Client: The target is a thioesterase from a Planctomycetota bacterium: MDALALPAEHLTAHQPPALLVERALASTGSDGRVRLKAHGGLDALQLVEGMAQSLAVLMGVRMRRELGAGAASGMLVGAKDIVVARPARAGETVEVIASLMHELGPLQLYAVRALVGDDEIARGELKTARTS

The starting minibinder is: MRFDFDFDPSDFPPDMTEEELDKKIASAFAKLFEAKIEALKEAIESGDPEKTAVWRSLIAAFLRGVERFAEARNSERLKEALEELKRKARGAL

In silico complex, binder last:
């Protein structure tokens, strides 16, 4: 089964009301794109949380493809150079783009961007660990 | 907002043991937990019940994630770290 077809609830431990991710839109090798759920506005902390949850979802997709159904997703273990240019306004579609910059064993460093259309409203470097 | 955790390949030498790796991961979990606790405290102090519920849910999800991660790695150090975080979560009300 293609893990991209799974709702985010199946790919991460997060549940409503904390869950900000709707689903992964694309995952090719080490890169991915994720759509956040409809919202009434996302402040800076919520955008950072959304980027982190997006990585958890993308790691879940990657681990299911590599290790099979039921594999655990990765965990956020660090963040660096987080910049939030502005909050997301009510009703804006936010998509998160992640690119793997470096991998050392179970540890990964991702460049992440939160976008509204072509407008980058937040970015940062997030570090994850996978179980294997 | 900044976290004081940098990923530098020199901090992870090729001969690092699983125990050394798990020690670094446990430290990262503690820092992330504290950041979430601070966000919860801010939500409570602001009198915003919606944000308070969200941050409580996020902390619970974080602890469940740590638990699954520690189990999957079969790591006694990460299991010990989890118990300390659970203890702190109970005391943070």
């Amino acid at each position: 089964m293609d893990a991209l077809a799974l709702p985010a609830e199946h790919l991460t431990a997060h549940q409503p009301p904390a869950l900000l991710v709707e689903r992964a839109l694309a995952s090719t090798g080490s890169d991915g794109r994720v759509r956040l759920k409809a919202h009434g506005g996302l402040d800076a902390l919520q955008l950072v949380e959304g980027m982190a949850q997006s990585l958890a979802v993308l790691m879940g997709v990657r681990m299911r493809r590599e290790l099979g159904a039921g594999a655990a997703s990765g965990m956020l273990v660090g963040a660096k150079d987080i910049v939030v240019a502005r909050p997301a306004r009510a009703g804006e579609t936010v998509e998160v783009i992640a690119s793997l910059m470096h991998e050392l064993g179970p540890l990964q460093l991702y460049a992440v961007r939160a976008l509204v259309g072509d407008d980058e409203i937040a970015r940062g470097e997030l570090k994850t660990a996978r179980t294997s | 907002m900044r976290f004081d955790f940098d990923f530098d390949p020199s901090d992870f030498p090729p001969d690092m043991t699983e125990e050394e790796l798990d020690k670094k991961i446990a430290s990262a979990f503690a820092k992330l937990f504290e950041a979430k606790i601070e966000a919860l405290k801010e939500a409570i102090e602001s009198g915003d019940p919606e944000k308070t519920a969200v941050w409580r849910s996020l902390i619970a999800a974080f602890l469940r994630g740590v638990e699954r991660f520690a189990e999957a790695r079969n790591s006694e150090r990460l299991k010990e770290a989890l118990e300390e975080l659970k203890r702190k979560a109970r005391g943070a009300l």

Consultant: All structures and binding outcomes here are computed predictions, not measurements.

Client: The first step is Phe5Leu/Phe12Ser/Arg68Lys. Binder Phe5 rests on target Gly78 and Phe12 on target Leu107, while Arg68 grazes target Ala13. Is it true that binding would be unaffected?

Consultant: Yes, predicted binding is essentially unaffected, so the baseline stays. Leu5 meets target Gly78 and Ala79, making a backbone hydrogen bond with the latter. Ser12 keeps only faint contact and Lys68 nothing steady, so gains may offset losses.

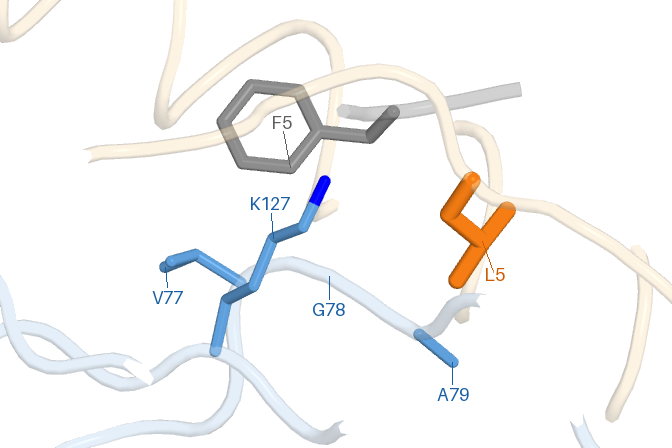
Phe5Leu near target Val77, Gly78, Ala79 and Lys127, with the old side chain gray, the new one orange and target residues blue. Throughout, dashed lines are the polar contacts of just the one model drawn; the discussion ignores those that don't recur across predictions.

Client: Phe29, in the binder's first helix, lies against target Met75. Which direction does binding move with Phe29Tyr?

Consultant: Downward, in the prediction. The variant has no reliable placement, so contacts cannot explain it, though the added hydroxyl may be costly to bury beside methionine.

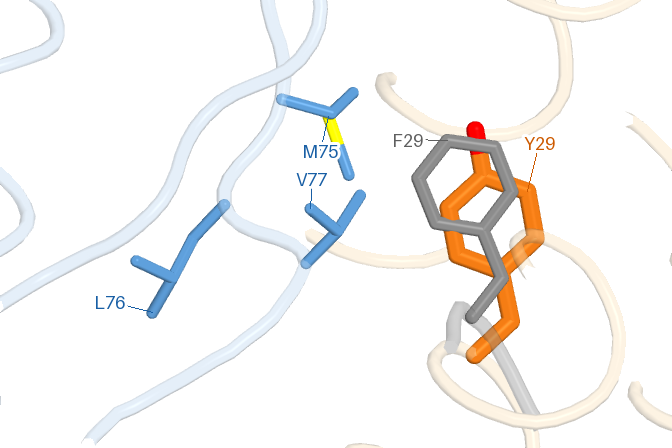
Phe29Tyr beside target Met75, Leu76 and Val77.

Client: Take Phe62Leu/Phe69Leu/Arg73Asn, in the binder's second helix. Phe62 touches target Met75, Phe69 spans target Met75, Ala129, Arg130 and Thr131, and Arg73 meets Thr131. True or false: variant and baseline bind about equally?

Consultant: False; the variant is predicted to bind far worse, with no trustworthy bound arrangement. Leucines may be too small to replace the rings around Met75, but the effect of losing Arg73 cannot be separated out.

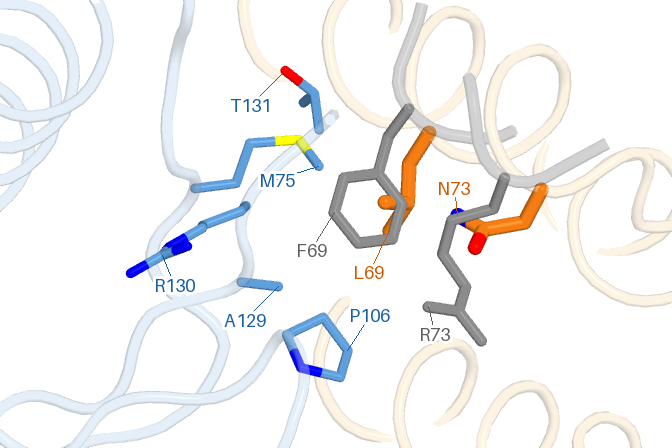
Phe69Leu/Arg73Asn near target Met75, Ala129, Arg130 and Thr131.

Client: Binder Val66 brushes target Met75, and Arg73 leans on target Thr131. Would Val66Asp/Arg73Glu likely compromise the binder's hold?

Consultant: Yes, severely, according to the prediction, which leaves the binder's position uncertain. A carboxylate beside nonpolar Met75 is a plausible cause, as is the charge reversal at binder position 73.

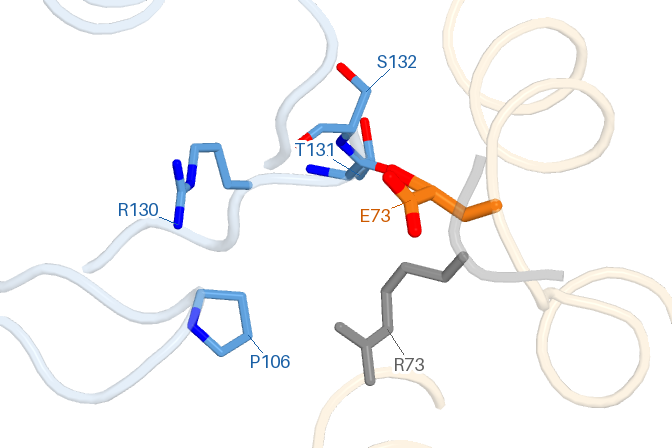
Arg73Glu near target Pro106, Arg130, Thr131 and Ser132.

Client: Val54, earlier in that binder helix, sits against target Pro17. Is Val54Phe an upgrade or a downgrade?

Consultant: A large predicted upgrade, and it becomes the baseline. Phe54 reaches target Ala18, Leu20 and Gln46, probably covering surface that valine is too short to bury. Elsewhere, binder Ile25 gains contact with target Val77, and hydrogen bonds link binder Asp8 to target Lys127 and binder Ser57 to target Gln15.

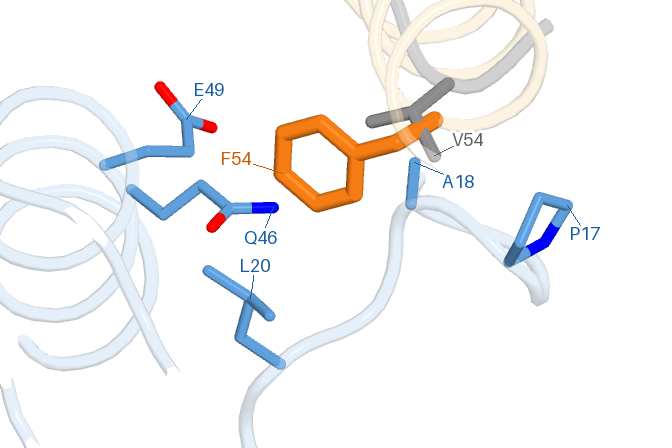
Val54Phe among target Pro17, Ala18, Leu20 and Gln46.

Client: Next is Phe3Leu/Asp4Asn, on the binder's strand. Phe3 contacts target Ala44, Leu45, Val48, Ile82 and Val84, pairing backbones with Ile82. Asp4 hydrogen-bonds to target Asp81's backbone, close to its like charge. Is it true that binding would be unchanged?

Consultant: Yes, essentially, as modelled, and the baseline stays. Leu3 keeps only Val48, and Asn4 skims target Ala79. Relief of charge repulsion might compensate for the lost packing.

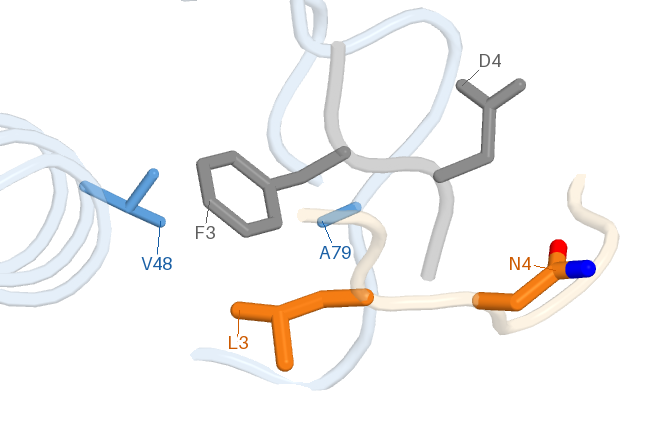
Phe3Leu/Asp4Asn near target Val48 and Ala79, with the old binder overlaid on the new pose.

Client: Which way does binding move with Phe69Pro, which replaces the ring lying across target Met75 and Ala129 through Thr131?

Consultant: Sharply downward, by prediction. Pro69 retains only Thr131, and the distant binder strand loses contacts too. This lone edit shows that the position matters, though proline could both remove packing and distort the helix.

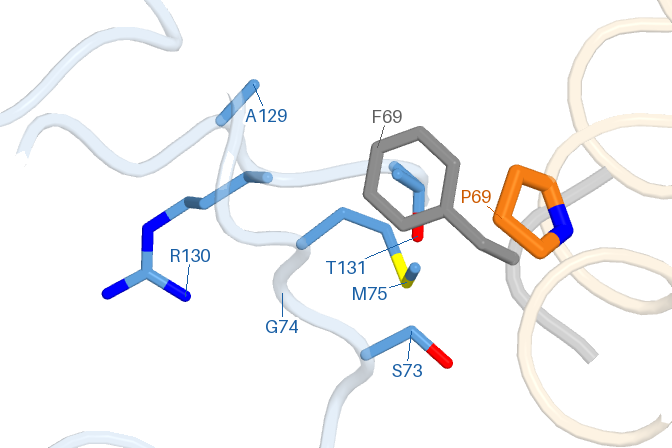
Phe69Pro facing target Met75, Ala129, Arg130 and Thr131.

Client: Consider Phe3Leu/Ala72Arg/Gly91Glu. Binder Phe3 occupies the patch around target Ile82, binder Ala72 touches target Thr131, and Gly91, in the binder's third helix, has no stable contact. True or false: this binds about as well as the baseline?

Consultant: True, as computed, so it is not kept. Leu3 holds target Leu45 and Ile82, Arg72 touches Thr131 and the target's own Ala72, and Glu91 stays unengaged. Leucine apparently supplies enough nonpolar surface.

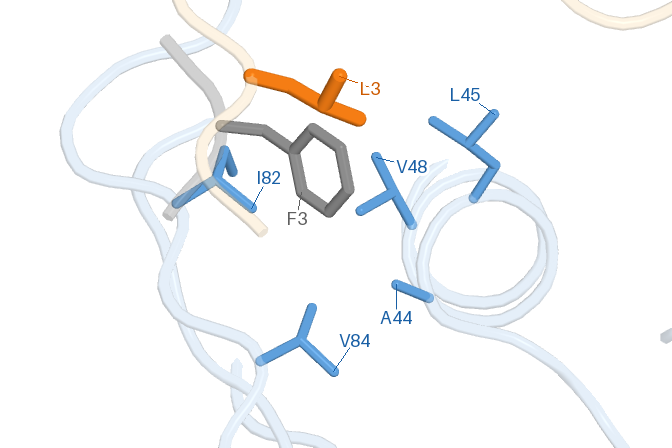
Phe3Leu among target Ala44, Leu45, Val48, Ile82 and Val84.

Client: Binder Arg2 forms a salt bridge with target Asp81 and touches target Val83, while Phe5 packs and pairs backbones with target Ala79. Would Arg2Val/Phe5Tyr compromise the hold?

Consultant: Unlikely; the predicted hold stays about the same, and the baseline stands. Val2 still meets Val83, and Tyr5 meets Ala79. The lost salt bridge seems to contribute little, as is common where water competes for the charges.

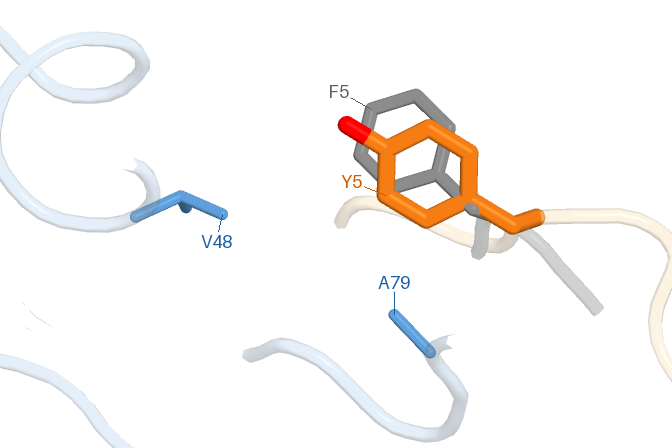
Phe5Tyr beside target Val48 and Ala79.

Client: Now Phe3Ile/Phe54Thr/Trp55Asn. Phe3 covers the target's Ile82 patch, Phe54 covers target Ala18, Leu20 and Gln46, and Trp55 rests on target Leu45. Upgrade or downgrade?

Consultant: A large predicted downgrade. Ile3 keeps Ile82, but neither Thr54 nor Asn55 holds steady contact. Since position 3 tolerates leucine, I suspect the swap of two helix aromatics for small polar residues, although no edit is isolated.

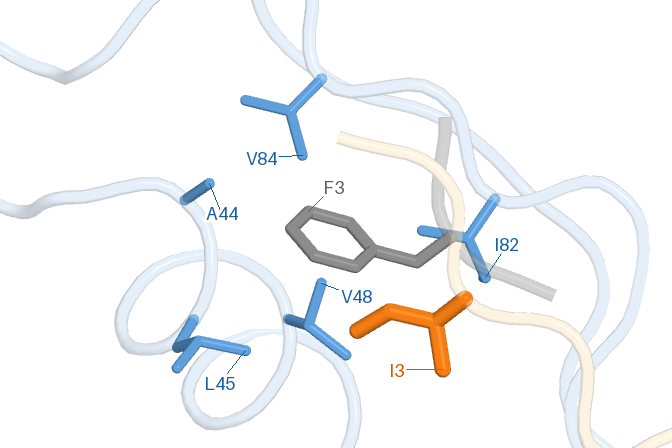
Phe3Ile among target Ala44, Leu45, Val48, Ile82 and Val84.

Client: Binder Asp4 bonds to target Asp81's backbone, Lys51 forms a salt bridge with target Asp43, and Phe54 lies by target Leu20. Is it true that Asp4His/Lys51Ser/Phe54Ser would leave binding unaffected?

Consultant: No, predicted binding drops steeply. The salt bridge disappears, His4 and Ser54 hardly reach the target, and several backbone hydrogen bonds go. That again fits a need for bulk at position 54, though the other edits may contribute.

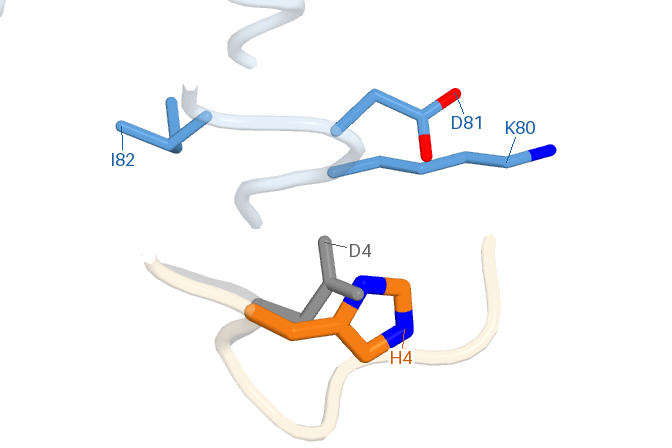
Asp4His beside target Lys80, Asp81 and Ile82.

Client: Which direction does binding move with Phe3Trp, enlarging the ring that contacts target Val48, Ile82 and their neighbors?

Consultant: Nowhere; the prediction stays flat and the baseline remains. Trp3 merely grazes target Ala79, and binder Met1 loses its backbone pairing with target Val84. The contacts don't explain why this costs so little.

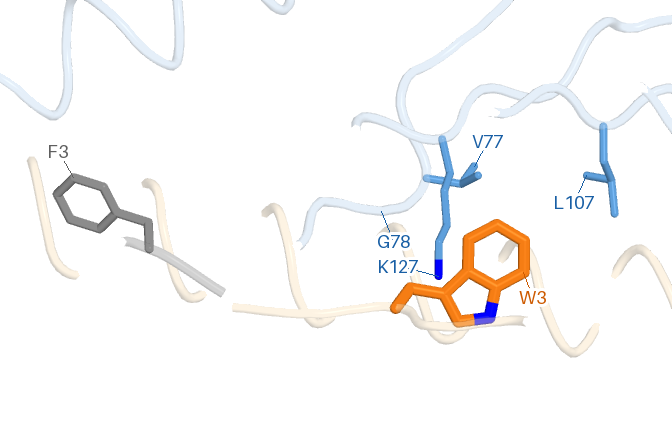
Phe3Trp with target Val77, Gly78, Leu107 and Lys127, the old binder overlaid on the new pose.

Client: Binder Phe7 lies on target Val77 and Gly78, with a backbone hydrogen bond to target Lys127. Leu58 touches target Ala18 and Glu49. True or false: Phe7Met/Leu58Met binds about as well as the baseline?

Consultant: True, by prediction, so neither edit carries forward. Met7 only brushes Lys127, while Met58 adds target His14 and binder Trp55 gains Glu49. Extra helix contact may balance the strand's loss.

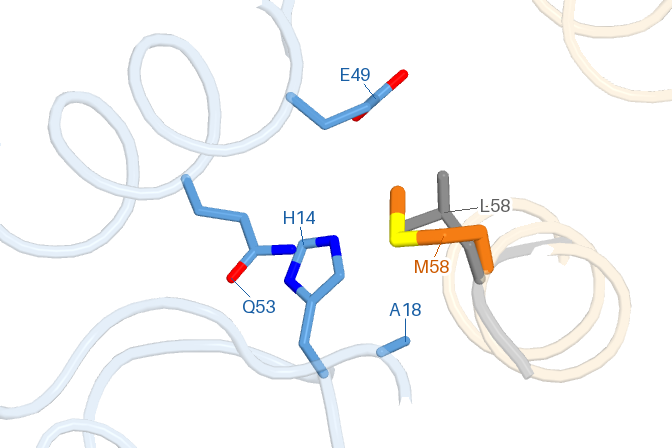
Leu58Met among target His14, Ala18, Glu49 and Gln53.

Client: Binder Met1 touches target Ala44 and pairs backbones with target Val84, while Phe54 and Phe69 cover the patches around target Leu20 and Met75. Would Met1Trp/Phe54Leu/Phe69Gln compromise the hold?

Consultant: Yes, the hold is expected to weaken. Trp1 adds packing against target Leu45, Val48 and Val84, but Leu54 keeps only target Gln46, and Gln69 just skims its patch. Extra contact at the terminus apparently cannot replace the two helix rings.

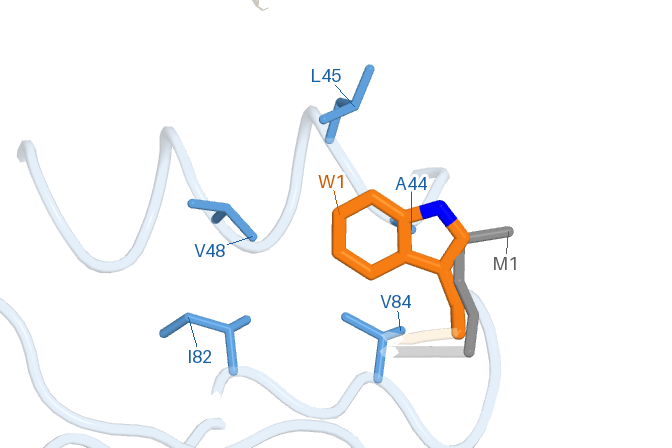
Met1Trp among target Ala44, Leu45, Val48, Ile82 and Val84.

Client: Phe7Pro replaces the binder residue that covers target Val77 and Gly78 and bonds to target Lys127. Is that an upgrade or a downgrade?

Consultant: Neither; it is a predicted sideways move, and the baseline stays. Pro7 makes no lasting contact, which suggests that Phe7 contributes little in this arrangement.

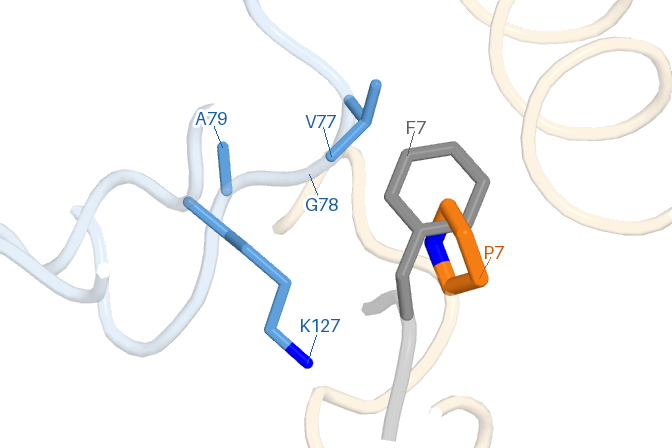
Phe7Pro near target Val77, Gly78, Ala79 and Lys127.

Client: Phe3Leu/Phe7Pro/Ala72Arg combines edits at residues touching target Ile82, Val77 and Thr131, respectively. Is it true that binding would be unaffected?

Consultant: Yes, essentially, in the prediction, so nothing is kept. Leu3 and Pro7 make only glancing contacts, while Arg72 retains Thr131 and hydrogen-bonds to target Ala71's backbone. The binder's helices probably carry most of the load.

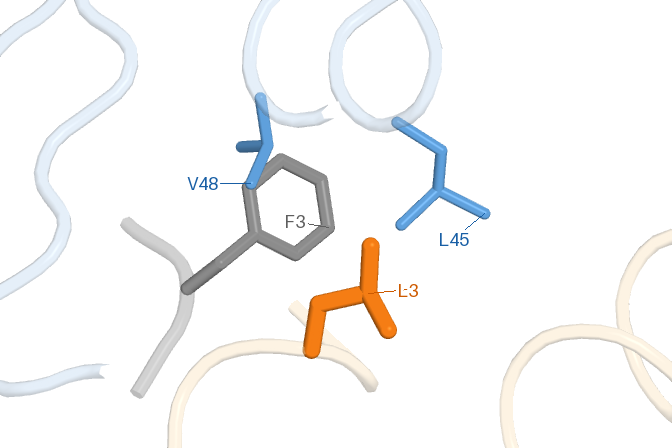
Phe3Leu near target Leu45 and Val48, with the old binder overlaid on the new pose.

Client: Binder Asp4 bonds to target Asp81's backbone despite their like charges, and Lys36, in the first helix, only just reaches target Glu49. Which way does binding move with Asp4Asn/Lys36Tyr?

Consultant: Upward, as predicted for this pair, making it the baseline. Asn4 keeps the hydrogen bond without the repulsion, and Tyr36 hydrogen-bonds to Glu49, whose carboxylate suits a hydroxyl donor. Asp4Asn brings no gain alongside Phe3Leu, which hints at a role for tyrosine, but neither edit appears alone.

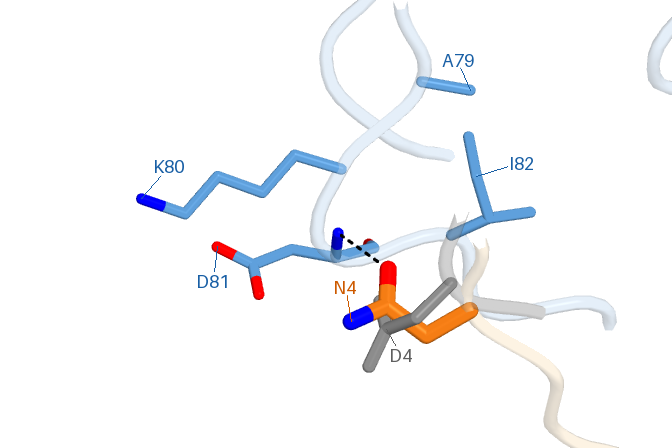
Asp4Asn beside target Ala79, Lys80, Asp81 and Ile82.

Client: Take Ala35Ile/Leu58Val/Ala61Thr, on the binder's helices. Ala35 grazes target Leu45, Leu58 rests on target Ala18 and Glu49, and Ala61 brushes target His14. True or false: variant and baseline bind about equally?

Consultant: False; the variant is predicted to bind better and becomes the baseline. Ile35 settles against Leu45, Val58 keeps both partners, and Thr61 meets target Ala13 and His14. Replacing the alanines plausibly fills gaps. The strand also shifts, with binder Phe3 taking over Met1's backbone pairing to target Val84, so the cause remains uncertain.

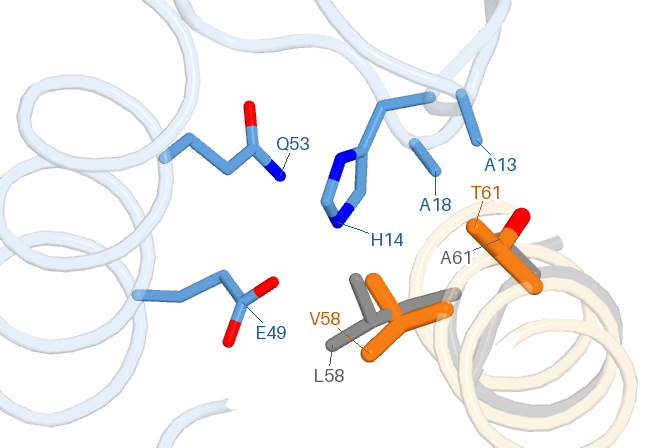
Leu58Val/Ala61Thr among target Ala13, His14, Ala18 and Glu49.

Client: Binder Ile25 sits on target Val77, and Val66 lightly touches target Met75. Would Ile25Val/Val66Ile compromise the hold?

Consultant: Unlikely; the modelled hold is about the same, and the baseline stands. Both residues keep their contacts, so these conservative nonpolar swaps probably change little.

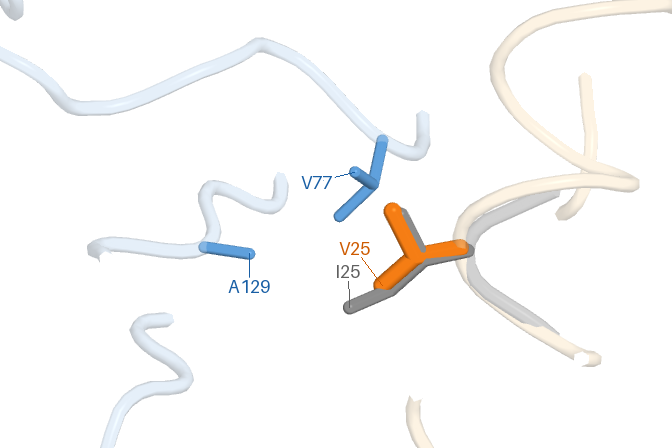
Ile25Val near target Val77 and Ala129.

Client: Which design comes out best overall?

Consultant: The one carrying Asp4Asn/Ala35Ile/Lys36Tyr/Val54Phe/Leu58Val/Ala61Thr. It is predicted to bind far better than the start, with a confidently modelled interface.

Its sequence is: MRFNFDFDPSDFPPDMTEEELDKKIASAFAKLFEIYIEALKEAIESGDPEKTAFWRSVIATFLRGVERFAEARNSERLKEALEELKRKARGAL

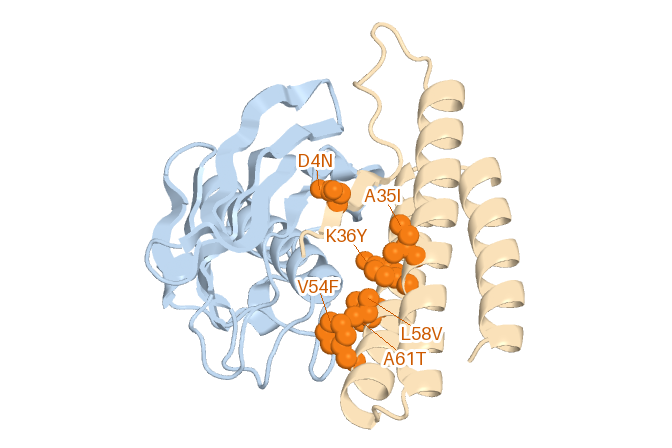
The final complex, with the target pale blue, the binder pale orange and side chains that differ from the start as orange spheres.

Client: What does this target want from a binder?

Consultant: The predictions favor aromatic anchors on the binder's second helix: Phe54 against target Ala18, Leu20 and Gln46, and Phe69 across target Met75 and Ala129 through Thr131. Binder Phe29 and Phe62 also flank Met75, and Trp55 covers target Leu45. Around these, they favor close-fitting Ile35, Val58 and Thr61, neutral Asn4, and Tyr36 as a hydrogen-bond donor to target Glu49, though that support comes from grouped edits.

The binder's strand pairs with the target's backbone at Ala79, Ile82 and Val84. Binder positions 3, 5 and 7 accept varied side chains before the strand shifts, but may be less forgiving afterward.

The predictions argue against shrinking binder position 54, replacing Phe69 or adding a hydroxyl at position 29. More tentatively, they disfavor acidic residues at 66 and 73, and losing Phe62, Trp55 or Lys51's salt bridge to target Asp43.